The starting design was a 125-residue nanobody directed at a heavy metal-binding domain-containing protein from Methanomassiliicoccales.

Target sequence: MIVTTTKEVPGRNYMIIGIAKGTGGGEERKKSVSEYCDEAISDLEDCARQMYADAVVAVSFSVTETGGEKHRRCQVLAYGTAVSFLDR

Starting nanobody: QVQLQESGGGLVQAGGSLRLSCAASGRTSSLNGVGWFRQAPGKEREFVAAINLKYGVTKYVDSVKGRFTISRDNSKNTVYLEMNSLKPEDTAVYYCGALLPGYVPYRTEEGYAYWGQGTQVTVSS

Folding the sequences together gives this model.
């Protein structure tokens, strides 16, 4: 599945289905922010598959830190526009 | 539990049309989608079309695009497959299946938890 931060997939016409969302996160000492972003993208792809999407465009992340110094946690929200290609 | 019942199959000449129905009953509010599959004698069951019940997104195997249309009634308890410009190659038993919520592909039979008994479609040349 194509997941991109760009607003479009070049050369493809599509209909907009809706918003796809995914989350990741956990203790900062266990995984990097990048790894938690990967989890959020995987979750977003699963959401989009349930929508019968072909791609998710305009993907953005929101990263939030919570907790104290010894128990700091990272929370990641990934979201974008789920689309279905018209020529499929 | 969900029960599915196909209807609308039959014998038709090449170039003709049929409309299949898949009536769902039971706990239908939890369904993600409905898919149509077909199985010709001696072949594996193949994907034909699917519809997402929440978003209305439709998908087709390439060989039926432009000829077949999947749709649903307002209640989302009945799904239709309108088959136009039928060819002898479309001859098969047609099954409808119900796809549960989860991260399962709609194009493979393994994603479907409930199946109808099938309806025969025969296209004569």

Every structure and binding outcome described here was computed, not measured. Residues are numbered sequentially along each chain, without an antibody numbering scheme.

The nanobody sat over a target helix and the loop following it. From CDR2, Asn52, Val57 and Lys59 lay against the target's loop residue Tyr52, as did Leu99 and Tyr106 from CDR3. The binder's Asn52 and Gly102 hydrogen-bonded to the helix at Gln50, and its Tyr103 rested on Asp46. Binder Tyr55 covered target Ile17 and Met51, while Lys59 reached the target's Asp54 and Ser84, and framework Lys65 met its Arg88.

## Trial 1: Y106H

This edit put histidine in place of CDR3 Tyr106, which leaned on the target's Tyr52. As far as binding goes, Y106H was predicted to be severely detrimental. The variant could not be placed reliably on the target. Histidine is smaller and more polar, and probably made a poorer partner for the tyrosine ring.

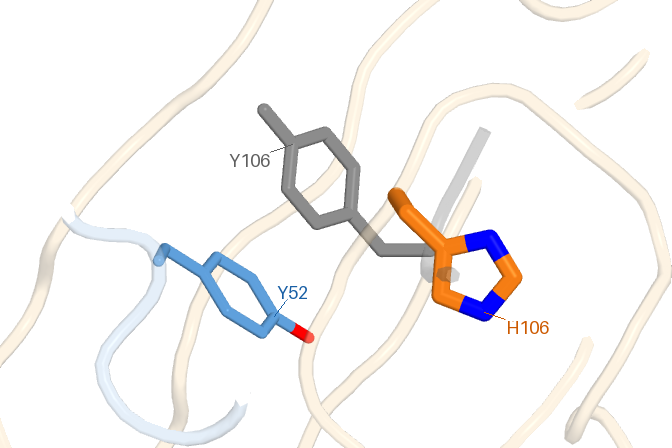
Y106H near target Tyr52, with the variant laid onto the earlier pose, the old side chain gray, the new one orange and the target blue. Dashes in these pictures mark polar contacts in a single prediction; the description keeps to bonds found in a majority of the models.

## Trial 2: N52F

The binder's Asn52 hydrogen-bonded to the backbone of target Gln50 and touched target Tyr52. In predicted binding, N52F was far inferior to the incumbent. No dependable binding mode emerged. Phenylalanine adds bulk and cannot donate that hydrogen bond, and either could have mattered.

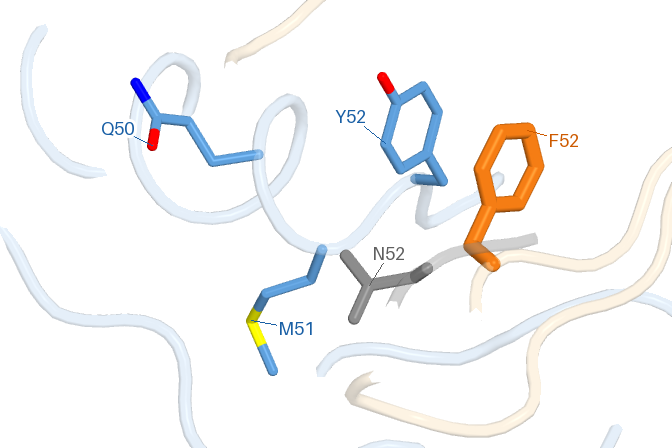
N52F with target Gln50, Met51 and Tyr52.

## Trial 3: I51F and Y106E

CDR2 Ile51, which only grazed target Tyr52, became phenylalanine, and Tyr106, resting on the same residue, became glutamate. The computed outcome was a heavy loss. The binder's position was left uncertain. Trading an aromatic contact for a charge seems costly, though the larger residue at 51 may share the blame.

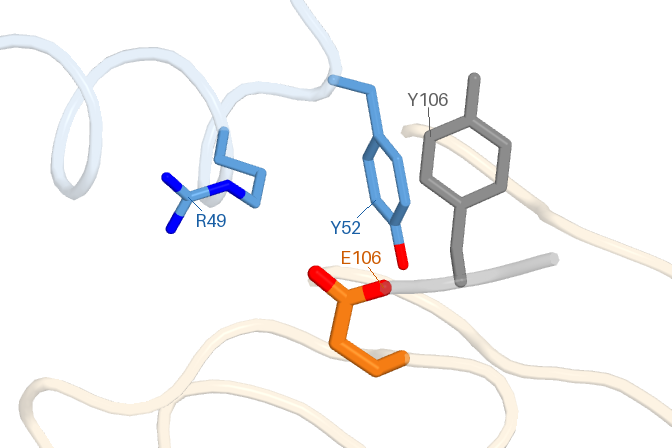
Y106E with target Arg49 and Tyr52.

## Trial 4: N52M

Flexible methionine replaced the binder's Asn52, the partner of target Gln50 and Tyr52. Predicted affinity was lower than the incumbent's. Again the complex had no well-defined arrangement. Methionine may fit more easily than phenylalanine, but it likewise lacks a donor for the backbone carbonyl.

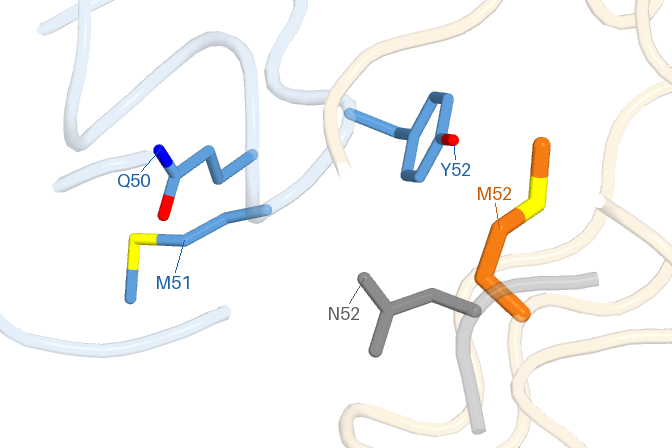
N52M with target Gln50, Met51 and Tyr52.

## Trial 5: V57A

CDR2 Val57, which touched both Ile17 and Tyr52 on the target, was trimmed to alanine. With V57A in place, modelled binding was much weaker. No convincing pose remained, suggesting that valine's branched side chain filled an important hydrophobic space between the target's strand and loop.

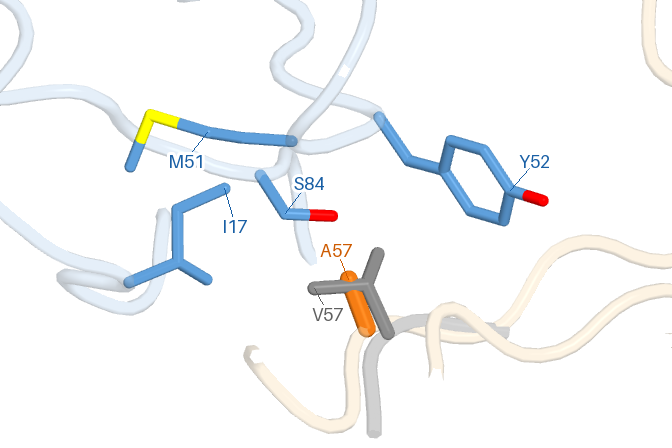
V57A with target Ile17, Met51, Tyr52 and Ser84.

## Trial 6: N32L and Y106I

CDR1 Asn32, lightly touching target Gln50 and Tyr52, became leucine, while isoleucine replaced Tyr106 against that same tyrosine. Swapped into the incumbent, the pair impaired predicted binding. The docking was too uncertain to read. Losing either the polar amide or the flat ring could have been responsible.

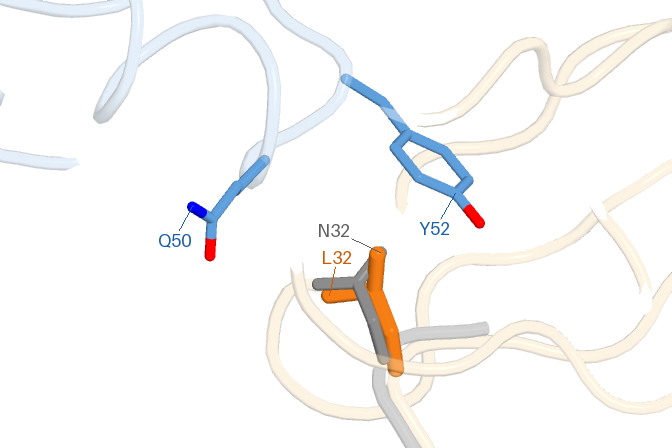
N32L with target Gln50 and Tyr52.

## Trial 7: P101K and E109A

These edits changed CDR3 Pro101 and Glu109, neither of which had a lasting contact with the target. Together they were predicted to be beneficial, and the variant became the incumbent. Lys101 just brushed target Gln50, Ala109 made no regular contact, and the binder's Leu99 eased away from target Tyr52. These contacts do not explain the gain. Altered loop flexibility or a more positive charge might, but neither edit can be credited alone.

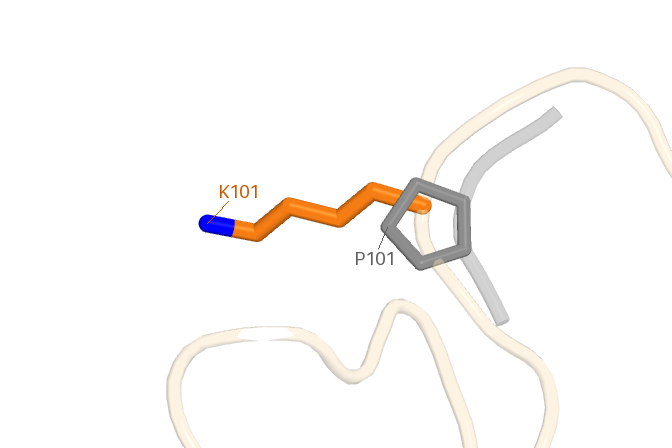
P101K, with no target residue close enough to be drawn.

## Trial 8: I51V and Y106L

The binder's Ile51, at the fringe of target Tyr52, was shortened to valine, and Tyr106, lying against that tyrosine, became leucine. The pair made the binder far inferior to the incumbent in predicted binding. It yielded no trustworthy pose. I51V is conservative, so suspicion falls on the missing ring at 106, although the edits were not separated.

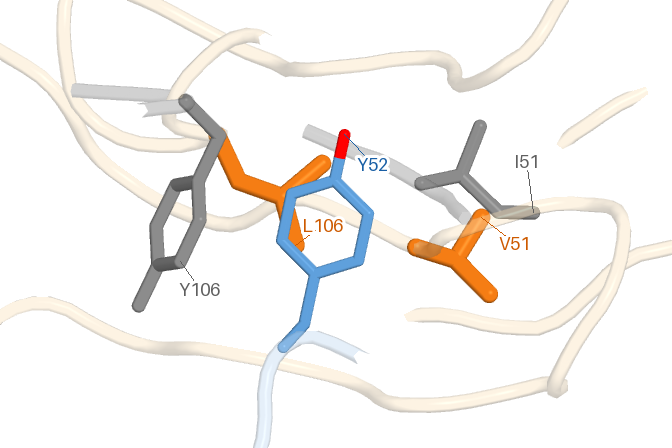
Y106L and I51V with target Tyr52.

## Trial 9: Y55M and Y103N

The binder's Tyr55 covered target Ile17 and Met51, and its Tyr103 now lay against target Arg49. Changing them to methionine and asparagine gave a predicted loss. Met55 kept Ile17 but gave up Met51, while Asn103 left Arg49 to touch and hydrogen-bond with target Asp46. The new bond apparently did not make up for the lost aromatic surface.

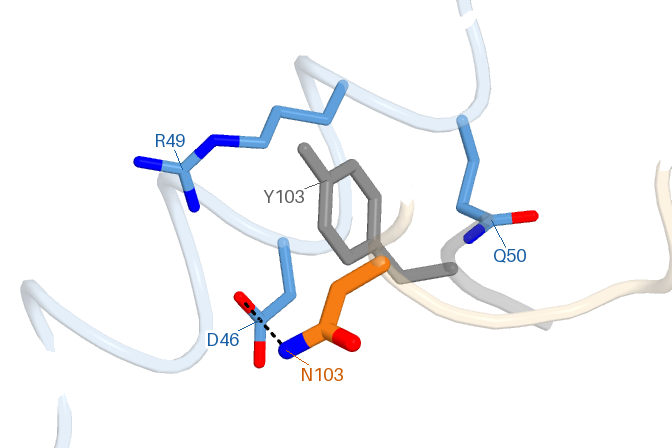
Y103N with target Asp46, Arg49 and Gln50.

## Trial 10: K54R and Y106F

CDR2 Lys54, which had no persistent target contact, became arginine, and Tyr106, beside target Tyr52, lost its hydroxyl. Computed affinity was similar to that of the incumbent, which was retained. Arg54 found no stable partner, and Phe106 still rested on Tyr52. Both edits preserved the essential chemistry of their positions, which probably explains the tie.

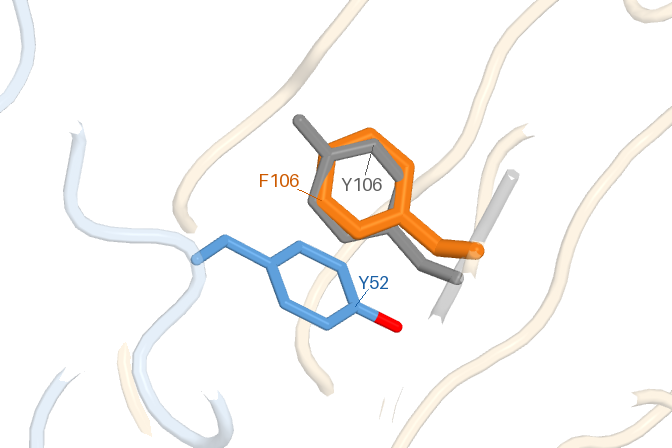
Y106F with target Tyr52.

## Trial 11: L99R

Arginine replaced CDR3 Leu99, by now only skimming target Tyr52. With L99R in place, binding was expected to be about the same, and the edit was not kept. Arg99 touched target Gln50 and Tyr52 only lightly, and the binder's Tyr103 picked up target Asp46. The position evidently had room for a long, charged side chain, but arginine found no firm interaction.

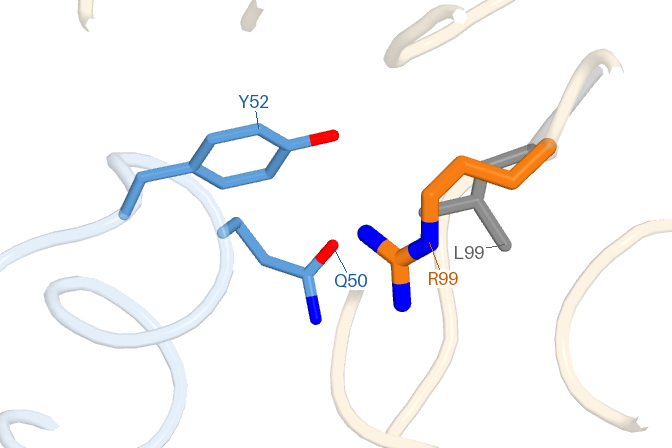
L99R with target Gln50 and Tyr52.

## Trial 12: Y106F

Here phenylalanine alone replaced Tyr106, the binder's aromatic neighbour of target Tyr52. The edit did not appreciably alter predicted binding, and the incumbent stayed. Phe106 preserved the contact, implying that the six-membered ring mattered and the hydroxyl was dispensable.

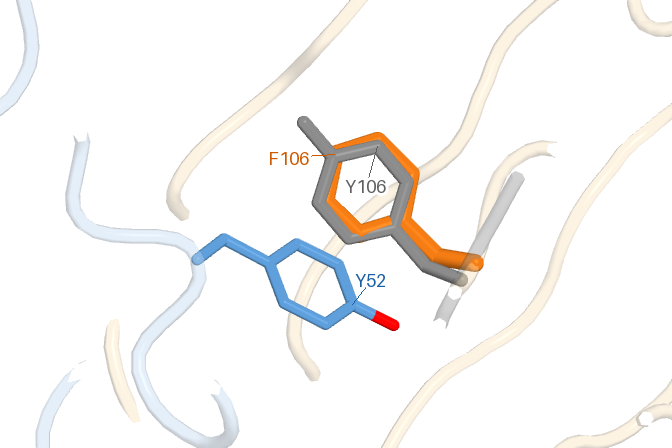
Y106F on its own, with target Tyr52.

## Trial 13: L99E

The binder's Leu99, still in marginal contact with target Tyr52, became glutamate. For predicted binding, L99E was beneficial, and it was carried forward with P101K and E109A. Glu99 both pressed against Tyr52 and hydrogen-bonded to it, and the binder's Ala50 also closed on that residue. A carboxylate is a good acceptor for a tyrosine hydroxyl, an interaction leucine cannot offer and arginine is poorly suited to. That probably seated the target's ring more snugly.

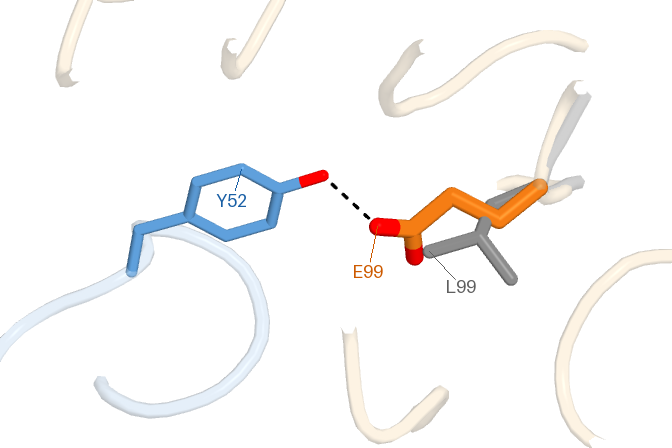
L99E with target Tyr52.

## Trial 14: K59Y

CDR2 Lys59 formed a salt bridge with target Asp54, hydrogen-bonded to Ser84 and the Tyr52 backbone, and lay along Tyr52. In the prediction, tyrosine here made the binder far inferior to the incumbent. The variant had no settled placement. A rigid, neutral ring presumably could not replace a flexible chain whose charged tip served this whole polar cluster.

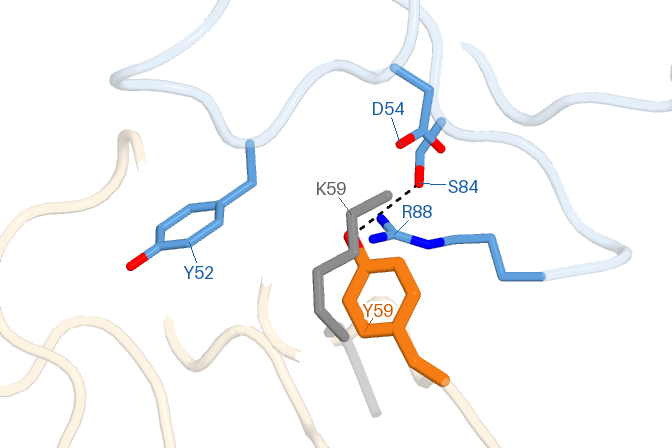
K59Y with target Tyr52, Asp54, Ser84 and Arg88.

## Trial 15: N52L and K101E

Leucine replaced the binder's Asn52, which bonded to the target's Gln50 backbone and touched Tyr52, while glutamate replaced Lys101, which grazed Gln50. The computed outcome was a large loss. Leu52 kept Tyr52 but lost the hydrogen bond, and Glu101 had no consistent contact. The binder's Tyr103 gained Gln50, but Asn32 lost a hydrogen bond it had acquired to that residue's backbone, and Ala50 and Glu99 no longer sat closely against target Tyr52. The loosening fits a need for asparagine's amide, though the charge reversal may have contributed.

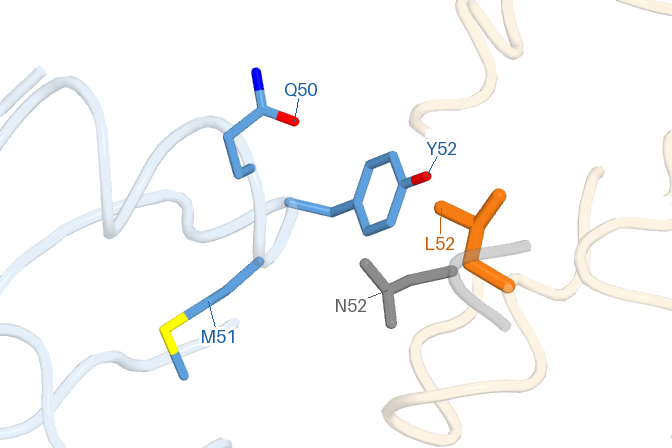
N52L with target Gln50, Met51 and Tyr52.

## Trial 16: Y106F

Tyr106, still against target Tyr52, was changed to phenylalanine again, now with Glu99 present. Predicted affinity was similar, and the incumbent was kept. Phe106 held the same contact, so the hydroxyl appeared unnecessary in this background too.

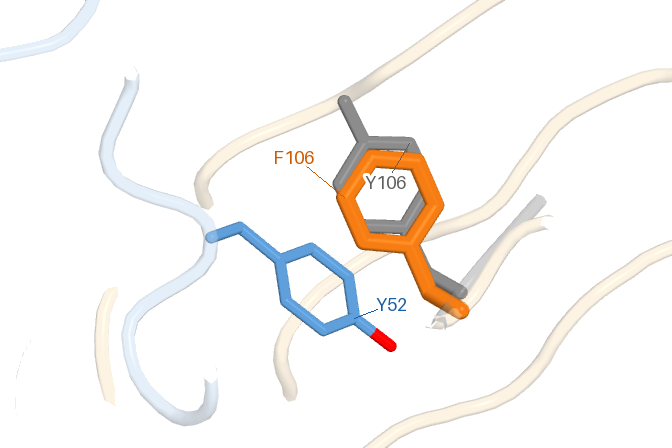
Y106F with target Tyr52.

## The final design

The best design was that of trial 13, carrying L99E, P101K and E109A. Its predicted binding was far better than that of the start, although the modelled interface was only moderately confident.

Final nanobody: QVQLQESGGGLVQAGGSLRLSCAASGRTSSLNGVGWFRQAPGKEREFVAAINLKYGVTKYVDSVKGRFTISRDNSKNTVYLEMNSLKPEDTAVYYCGAELKGYVPYRTAEGYAYWGQGTQVTVSS

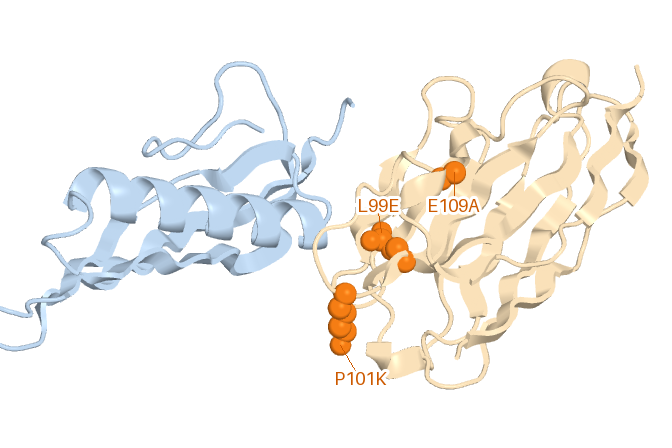
The final complex, with the target pale blue, the binder pale orange and side chains that differ from the start as orange spheres.

## What this target wants

The predictions favor a binder that encloses the target's Tyr52, with tyrosine or phenylalanine at binder position 106, valine at 57 also reaching target Ile17, and glutamate at 99 supplying a hydrogen bond. They favor asparagine at binder position 52 for the target's Gln50 backbone, which Asn32 also engaged, and lysine at 59 for target Asp54 and Ser84. Tyrosines at 55 and 103, and Lys101 with Ala109, were each favored as pairs, with individual contributions unresolved.

The predictions argue against hydrophobic replacements for the binder's Asn52, shrinking Val57, putting tyrosine at 59, or using histidine at 106. Glutamate, isoleucine and leucine at 106 also fared poorly, although each came with a second edit.